The target is a NUDIX hydrolase from Comamonadaceae, and the binder is an antibody Fv. Every structure and binding outcome here is computed, and none is measured.

Target sequence: MEPQQEAPDEEPEPIEEYVPGTANGRNYMTRLCHFPDGPWYIDVIHIESLPPLHDSDRTWLTRAEAVQAADKLVADLAH

Starting design: VH: QVQLQESGPGLVKPSETLSLTCTVSGFDINKYAIHWVRQAPGKGLEWLGVIFPGGGTWYNTPFTSRLTISVDTSKNQFSLKLSSVTAADTAVYYCARENDIPLAHWGQGTLVTVSS VL: EIVLTQSPDFQSVTPKEKVTITCRASQSVSDYVHWYQQKPDQSPKLLIKHASTLQSGIPSRFSGSGSGTDFTLTINSLEAEDAATYYCQQSYIFPLTFGQGTKLEIK

Computed backbone of the complex, before any changes:
Amino acid sequence: MEPQQEAPDEEPEPIEEYVPGTANGRNYMTRLCHFPDGPWYIDVIHIESLPPLHDSDRTWLTRAEAVQAADKLVADLAH
Amino acid sequence: QVQLQESGPGLVKPSETLSLTCTVSGFDINKYAIHWVRQAPGKGLEWLGVIFPGGGTWYNTPFTSRLTISVDTSKNQFSLKLSSVTAADTAVYYCARENDIPLAHWGQGTLVTVSS
Amino acid sequence: EIVLTQSPDFQSVTPKEKVTITCRASQSVSDYVHWYQQKPDQSPKLLIKHASTLQSGIPSRFSGSGSGTDFTLTINSLEAEDAATYYCQQSYIFPLTFGQGTKLEIK
Repeated sequence: MEPQQEAPDEEPEPIEEYVPGTANGRNYMTRLCHFPDGPWYIDVIHIESLPPLHDSDRTWLTRAEAVQAADKLVADLAH
Repeated sequence: QVQLQESGPGLVKPSETLSLTCTVSGFDINKYAIHWVRQAPGKGLEWLGVIFPGGGTWYNTPFTSRLTISVDTSKNQFSLKLSSVTAADTAVYYCARENDIPLAHWGQGTLVTVSS
Repeated sequence: EIVLTQSPDFQSVTPKEKVTITCRASQSVSDYVHWYQQKPDQSPKLLIKHASTLQSGIPSRFSGSGSGTDFTLTINSLEAEDAATYYCQQSYIFPLTFGQGTKLEIK
């Protein structure tokens, strides 16, 4: 009888990228993250001359959806 | 092992363009932002700008007309060019890598003197 | 632009004493303040991030506190190697800005 080692439940390192954009006259830079074949999420949005935004509770199936969500978050900020 | 190394000419004449490189190793340059910071002799730290993965740049307001930050990913090199320099641009220039915005990794710095 | 004002500009300190350096922001920066140490002829070294989080490898005699506009760096028992200039820096709003620095010397 061979002892089974419990496989560690390791989360793989997320893949990160910065995506620049402009919305509602504001330049921003989004740090997007995803796991290989996994969902996308927004780590942080750096906004020129404003506080950063975070969105820790949402994920998207595609990069394009996550990029659009970041753009909307910045566009929805009050002037 | 994250490393950053600045290099440049040491001496630049007034009105000319200051040109520096930052050679990096130990991390994927496509995943981290690189900042440039300078320090005039006996003075404090002054943030110049940042380049993000994908090439987006933001410059500190006084430098928007004179500063260019760029990257050559094939050489693991970042570049800074500052045009129309004066004696006020004499400083030690640093490149630094961001970890979640605080600057955790700095090069050793390179002194640039603007003098006739 | 957010201005950071440090106090004091300079302090001469006896080893083993407690040292407190303050940083005041011209407007709220939440907890997006970071502290750096710079020794002569060296690059800055990150000590504290996000007001109170000690960077890996930094001695536990260093600590930070504050939120909003008022921030403090504390060295609980100063050692000779702590002679340096200390800078606060905010990352809440671009452009990033630094305090003017606080120079510590050993008596």

Numbering is sequential along each chain, not by an antibody scheme. VH sits mainly on the target's strands. VH F52 and P53 pack against target Y18, and VH F52 also meets target M29. VH W58 spreads over target Y28, M29, H46, I47 and E48. In CDR-H3, VH E98 hydrogen-bonds to target Y18, VH D100 lies near target D43, and VH I101 touches target H46.

VL mostly follows a target loop, with VL Y32, Y92 and I93 covering target S49 to P52. VL Y32 also hydrogen-bonds to target H54, and VL F94 rests on target H46.

## Design 1: VH D100→S

VH D100→S ranks about level with the start. Serine replaces a like-charge approach to target D43 with a hydrogen bond to it. The chemistry looks favorable, and the contacts do not explain why it brings no predicted gain. The aspartate stays.

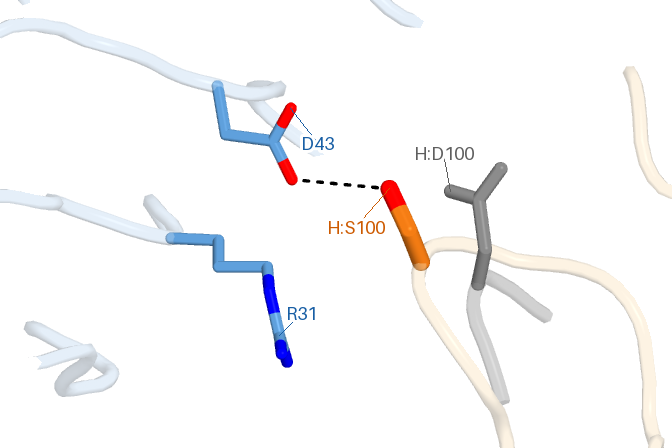
VH D100→S beside target R31 and D43, with the old side chain gray, the new one orange and target residues blue. Dashes in these pictures mark polar contacts in a single prediction; the discussion ignores those that don't recur across predictions.

## Design 2: VH W58→K

VH W58→K, in CDR-H2, ranks far lower than the start. The tryptophan covers target Y28, M29 and H46 to E48, whereas the lysine variant cannot be placed reliably. A thin, charged chain probably cannot replace the broad indole face.

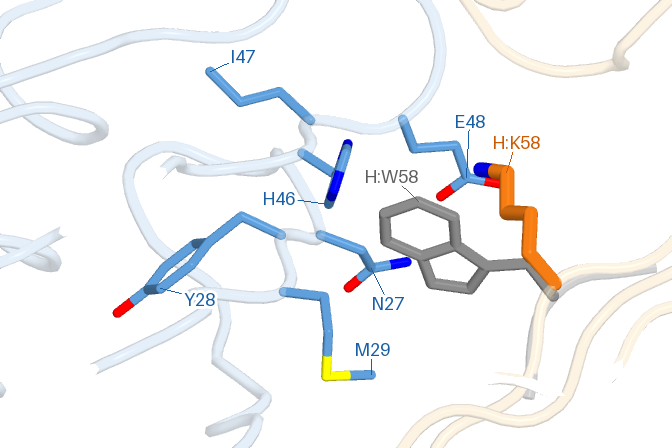
VH W58→K laid onto the earlier pose, near target Y28, M29 and H46 to E48.

## Design 3: VL I93→Y

VL I93→Y is predicted to weaken binding relative to the start. The CDR-L3 isoleucine fits along target S49, L50 and P51. Tyrosine may be too bulky or rigid for that stretch, though its pose is too uncertain to tell. The start remains the best design so far.

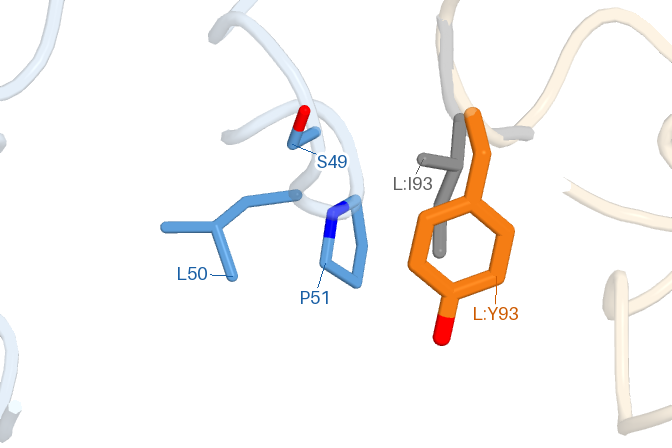
VL I93→Y laid onto the earlier pose, with target S49, L50 and P51.

## Design 4: VH A33→I

VH A33→I brings a large predicted gain over the start. In CDR-H1, alanine only grazes target Y18, while isoleucine packs against it. The hydrogen bond from VH E98 to that tyrosine disappears, which suggests that the added nonpolar packing more than pays for it. This becomes the best design so far.

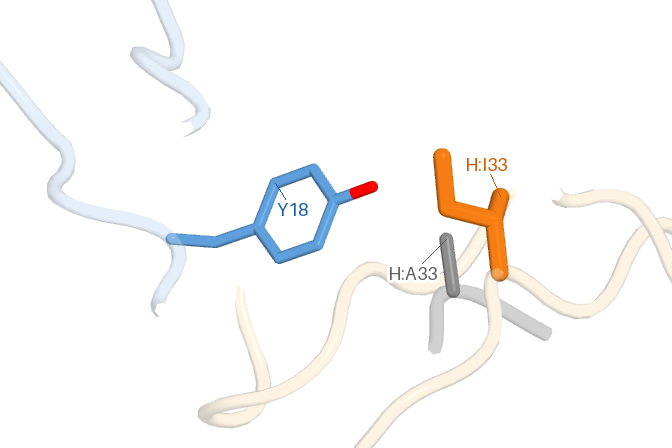
VH A33→I next to target Y18.

## Design 5: VL L96→W

Adding VL L96→W leaves the ranking essentially unchanged. Neither side chain holds a contact with the target from this CDR-L3 position. Elsewhere, VH F52 gains target H46 as VL F94 loses it, and VL Y92 leaves target P52. These shifts may offset one another, and leucine stays.

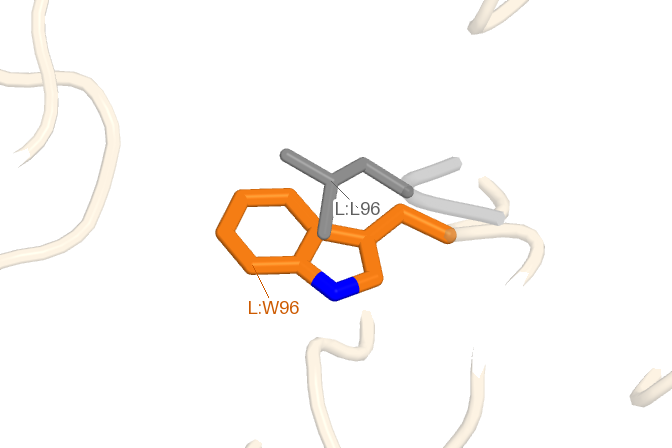
VL L96→W, with no target residue close enough to draw.

## Design 6: VH N99→D

VH N99→D ranks far below the best design so far. Neither residue touches the target consistently, so direct contacts do not explain the drop. One possibility is that another negative charge between VH E98 and D100 disturbs CDR-H3 or repels acidic target residues.

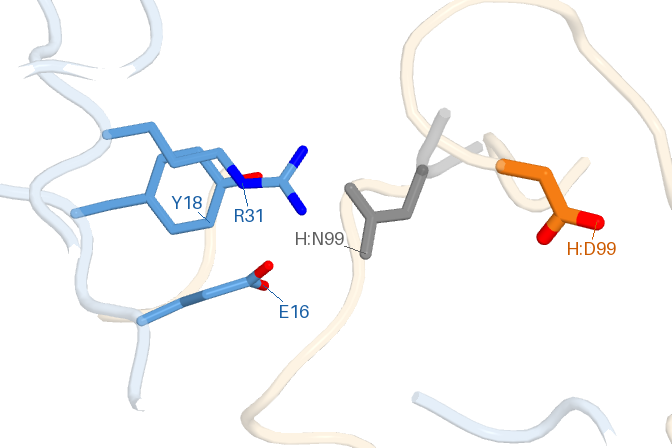
VH N99→D with target E16, Y18 and R31.

## Design 7: VH W58→R

With VH W58→R, the design underperforms in silico by a wide margin. Tryptophan's packing across target Y28, M29 and H46 to E48 gives way to an uncertain pose. Like lysine, arginine could in principle pair with target E48, but the patch appears to need a large aromatic surface more than a positive charge.

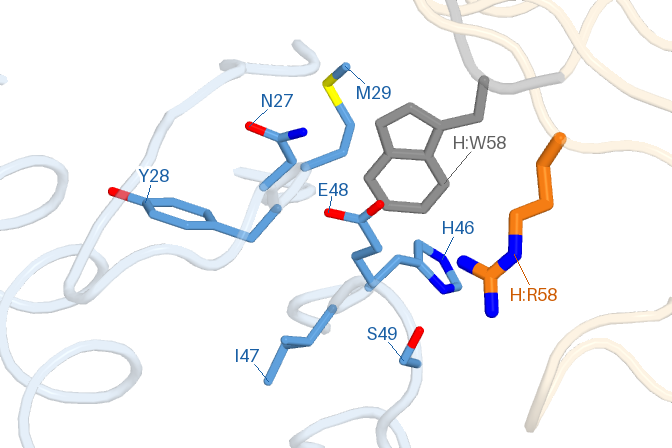
VH W58→R among target N27 to M29 and H46 to S49.

## Design 8: VL F94→T

VL F94→T ranks higher than the best design so far. Phenylalanine rests on target H46, whereas threonine hydrogen-bonds to the backbone of target S49. A small hydroxyl side chain plausibly suits a loop whose backbone is available for bonding.

Elsewhere, VH F52 picks up target H46 and VL Y32 packs against target P52, although VH D100 comes close to the like-charged target D43. The predicted gain may partly reflect this resettling. VL T94 is carried forward with VH I33.

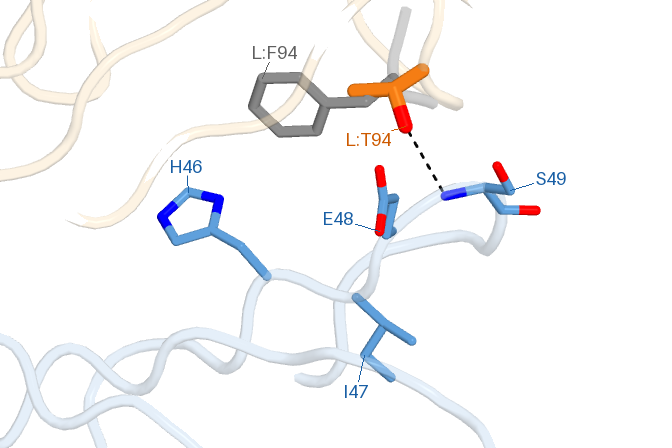
VL F94→T beside target H46, I47, E48 and S49.

## Design 9: VH I101→F

VH I101→F is predicted to strengthen binding. In the best design so far, this CDR-H3 isoleucine no longer has a persistent target contact. Phenylalanine reaches target V44, H46 and P52, apparently bridging strand and loop with its ring. VH D100 also loses its close approach to target D43. The mutation joins VH I33 and VL T94.

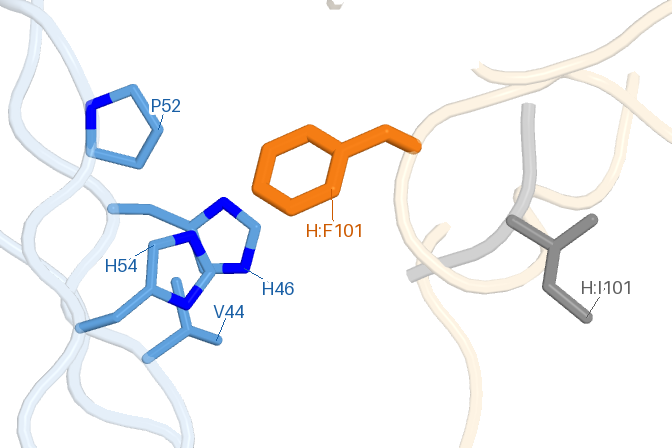
VH I101→F with target V44, H46, P52 and H54, the old binder laid onto the new pose.

## Design 10: VH F52→T

VH F52→T gives a large predicted loss against design 9. The CDR-H2 phenylalanine contacts target Y18, M29 and H46, while threonine meets target P20 and M29. VH K31 gains packing on target E17 and a backbone hydrogen bond with target Y18, VH I33 reaches target M29, and VL I93 loses target L50. The new contacts seem unable to compensate for the missing ring.

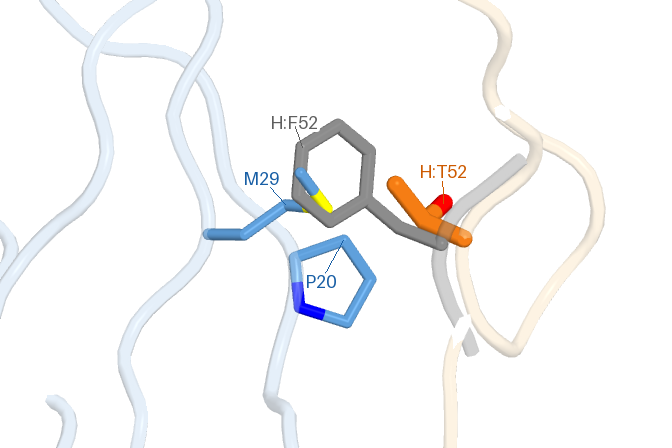
VH F52→T with target P20 and M29, the old binder laid onto the new pose.

## Design 11: VH F52→I

VH F52→I ranks far lower than the best design so far. Isoleucine keeps target M29 but loses target Y18 and H46. New packing by VH I33, W58 and D100, on target M29, N27 and R31 respectively, does not rescue it. Together with the threonine result, this suggests that the site needs an aromatic ring's reach and shape, beyond hydrophobicity alone.

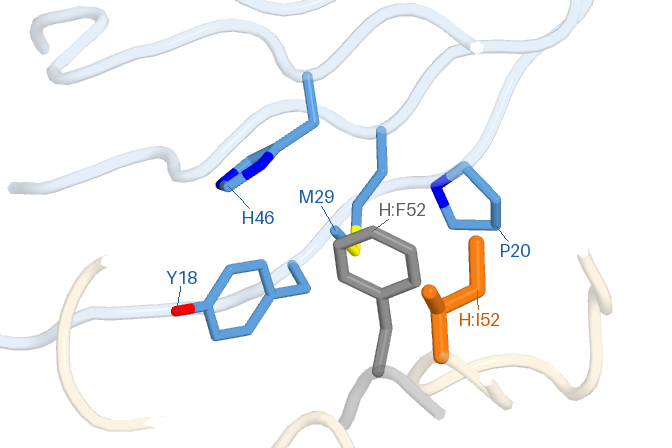
VH F52→I among target Y18, P20, M29 and H46.

## Design 12: VL Y92→F

VL Y92→F makes no appreciable difference in silico. Both rings lie against target P51 and P52 from CDR-L3, so the hydroxyl appears dispensable on this nonpolar surface. Tyrosine is retained.

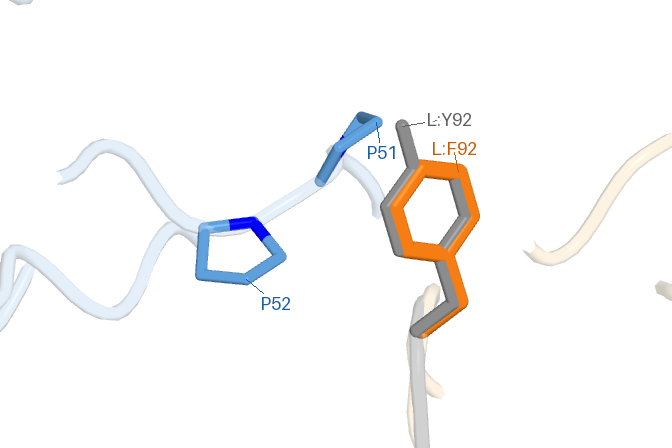
VL Y92→F beside target P51 and P52.

## Design 13: VL Y32→K

VL Y32→K underperforms the best design so far in silico. The CDR-L1 tyrosine leans on target P52 and hydrogen-bonds to target H54, while lysine makes no lasting contact. A flexible amine is probably a poor substitute for a ring that both packs and holds a polar group in place.

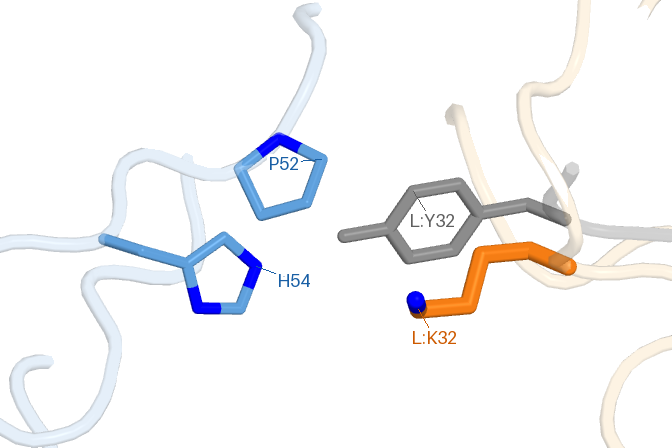
VL Y32→K near target P52 and H54.

## Design 14: VL I93→M

The prediction for VL I93→M is about even with the best design so far. Methionine keeps isoleucine's contacts with target S49, L50 and P51, though VL Y92 slips off target P52. This stretch seems to accept a flexible nonpolar chain more readily than tyrosine. Isoleucine stays.

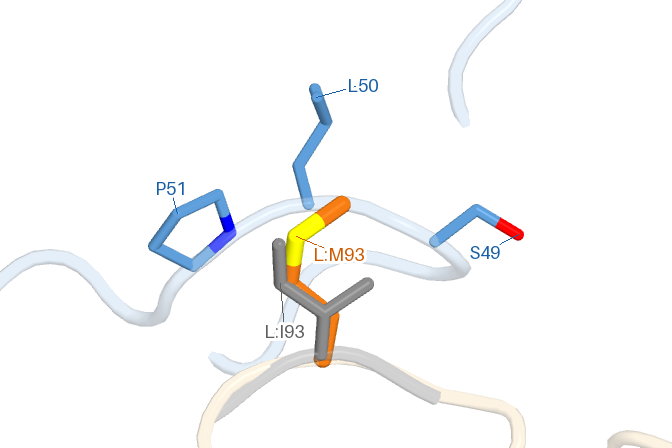
VL I93→M along target S49, L50 and P51.

## Design 15: VL Y92→L

VL Y92→L produces neither a clear predicted gain nor a loss. Leucine holds target P51 but gives up target P52, and VL I93 loses target L50. An aromatic ring therefore seems optional here. The mutation is not carried forward.

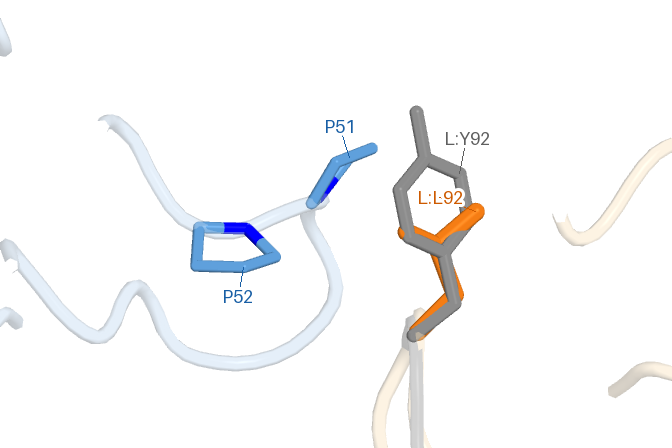
VL Y92→L with target P51 and P52.

## Design 16: VH P53→I

VH P53→I is predicted to weaken binding sharply. Proline sits against target Y18, which isoleucine scarcely reaches, and VH D100 again approaches target D43. Proline's constrained backbone may shape CDR-H2 to fit the tyrosine in a way that a larger nonpolar side chain cannot.

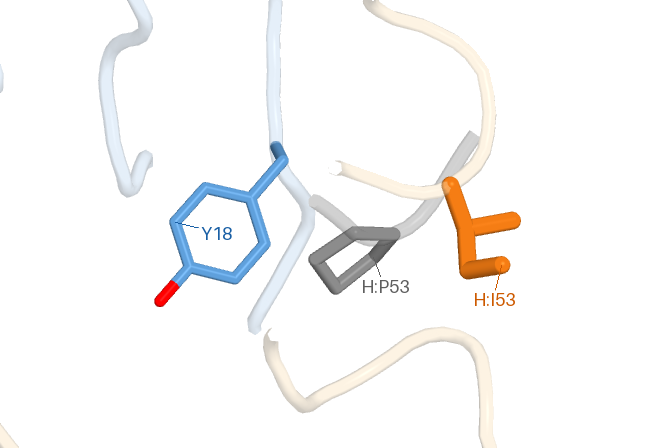
VH P53→I next to target Y18.

## The final design and what the target favors

The best overall is design 9, which combines VH A33→I, VH I101→F and VL F94→T. It ranks far higher than the start, and its interface is predicted with confidence.

Final design: VH: QVQLQESGPGLVKPSETLSLTCTVSGFDINKYIIHWVRQAPGKGLEWLGVIFPGGGTWYNTPFTSRLTISVDTSKNQFSLKLSSVTAADTAVYYCARENDFPLAHWGQGTLVTVSS VL: EIVLTQSPDFQSVTPKEKVTITCRASQSVSDYVHWYQQKPDQSPKLLIKHASTLQSGIPSRFSGSGSGTDFTLTINSLEAEDAATYYCQQSYITPLTFGQGTKLEIK

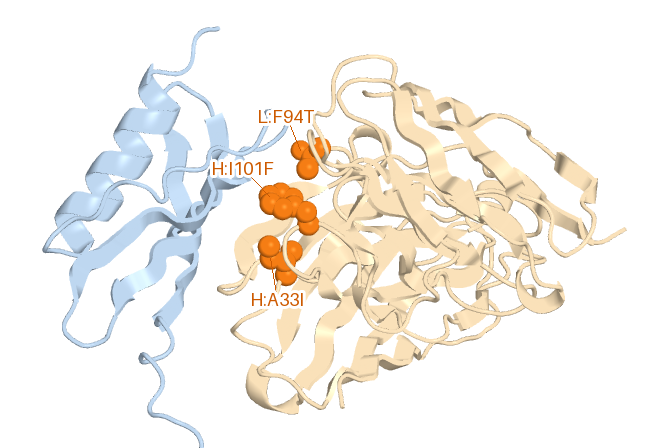
The whole final complex, with the target pale blue, the binder pale orange and side chains that differ from the start as orange spheres.

On the target's strands, the predictions favor close nonpolar packing. Target Y18 is best served by isoleucine at VH 33, phenylalanine at VH 52 and proline at VH 53. Tryptophan at VH 58 covers target Y28 and H46 to E48, and phenylalanine at VH 101 links target V44 and H46 to P52.

Along the target loop, they favor tyrosine at VL 32 for target P52 and H54, and threonine at VL 94 for the backbone of target S49. There is more freedom at VL 92, which accepts tyrosine, phenylalanine or leucine, and at VL 93, which accepts isoleucine or methionine.

The predictions argue against positive residues in place of the rings at VH 58 and VL 32, smaller branched residues at VH 52, isoleucine at VH 53, aspartate at VH 99 and tyrosine at VL 93.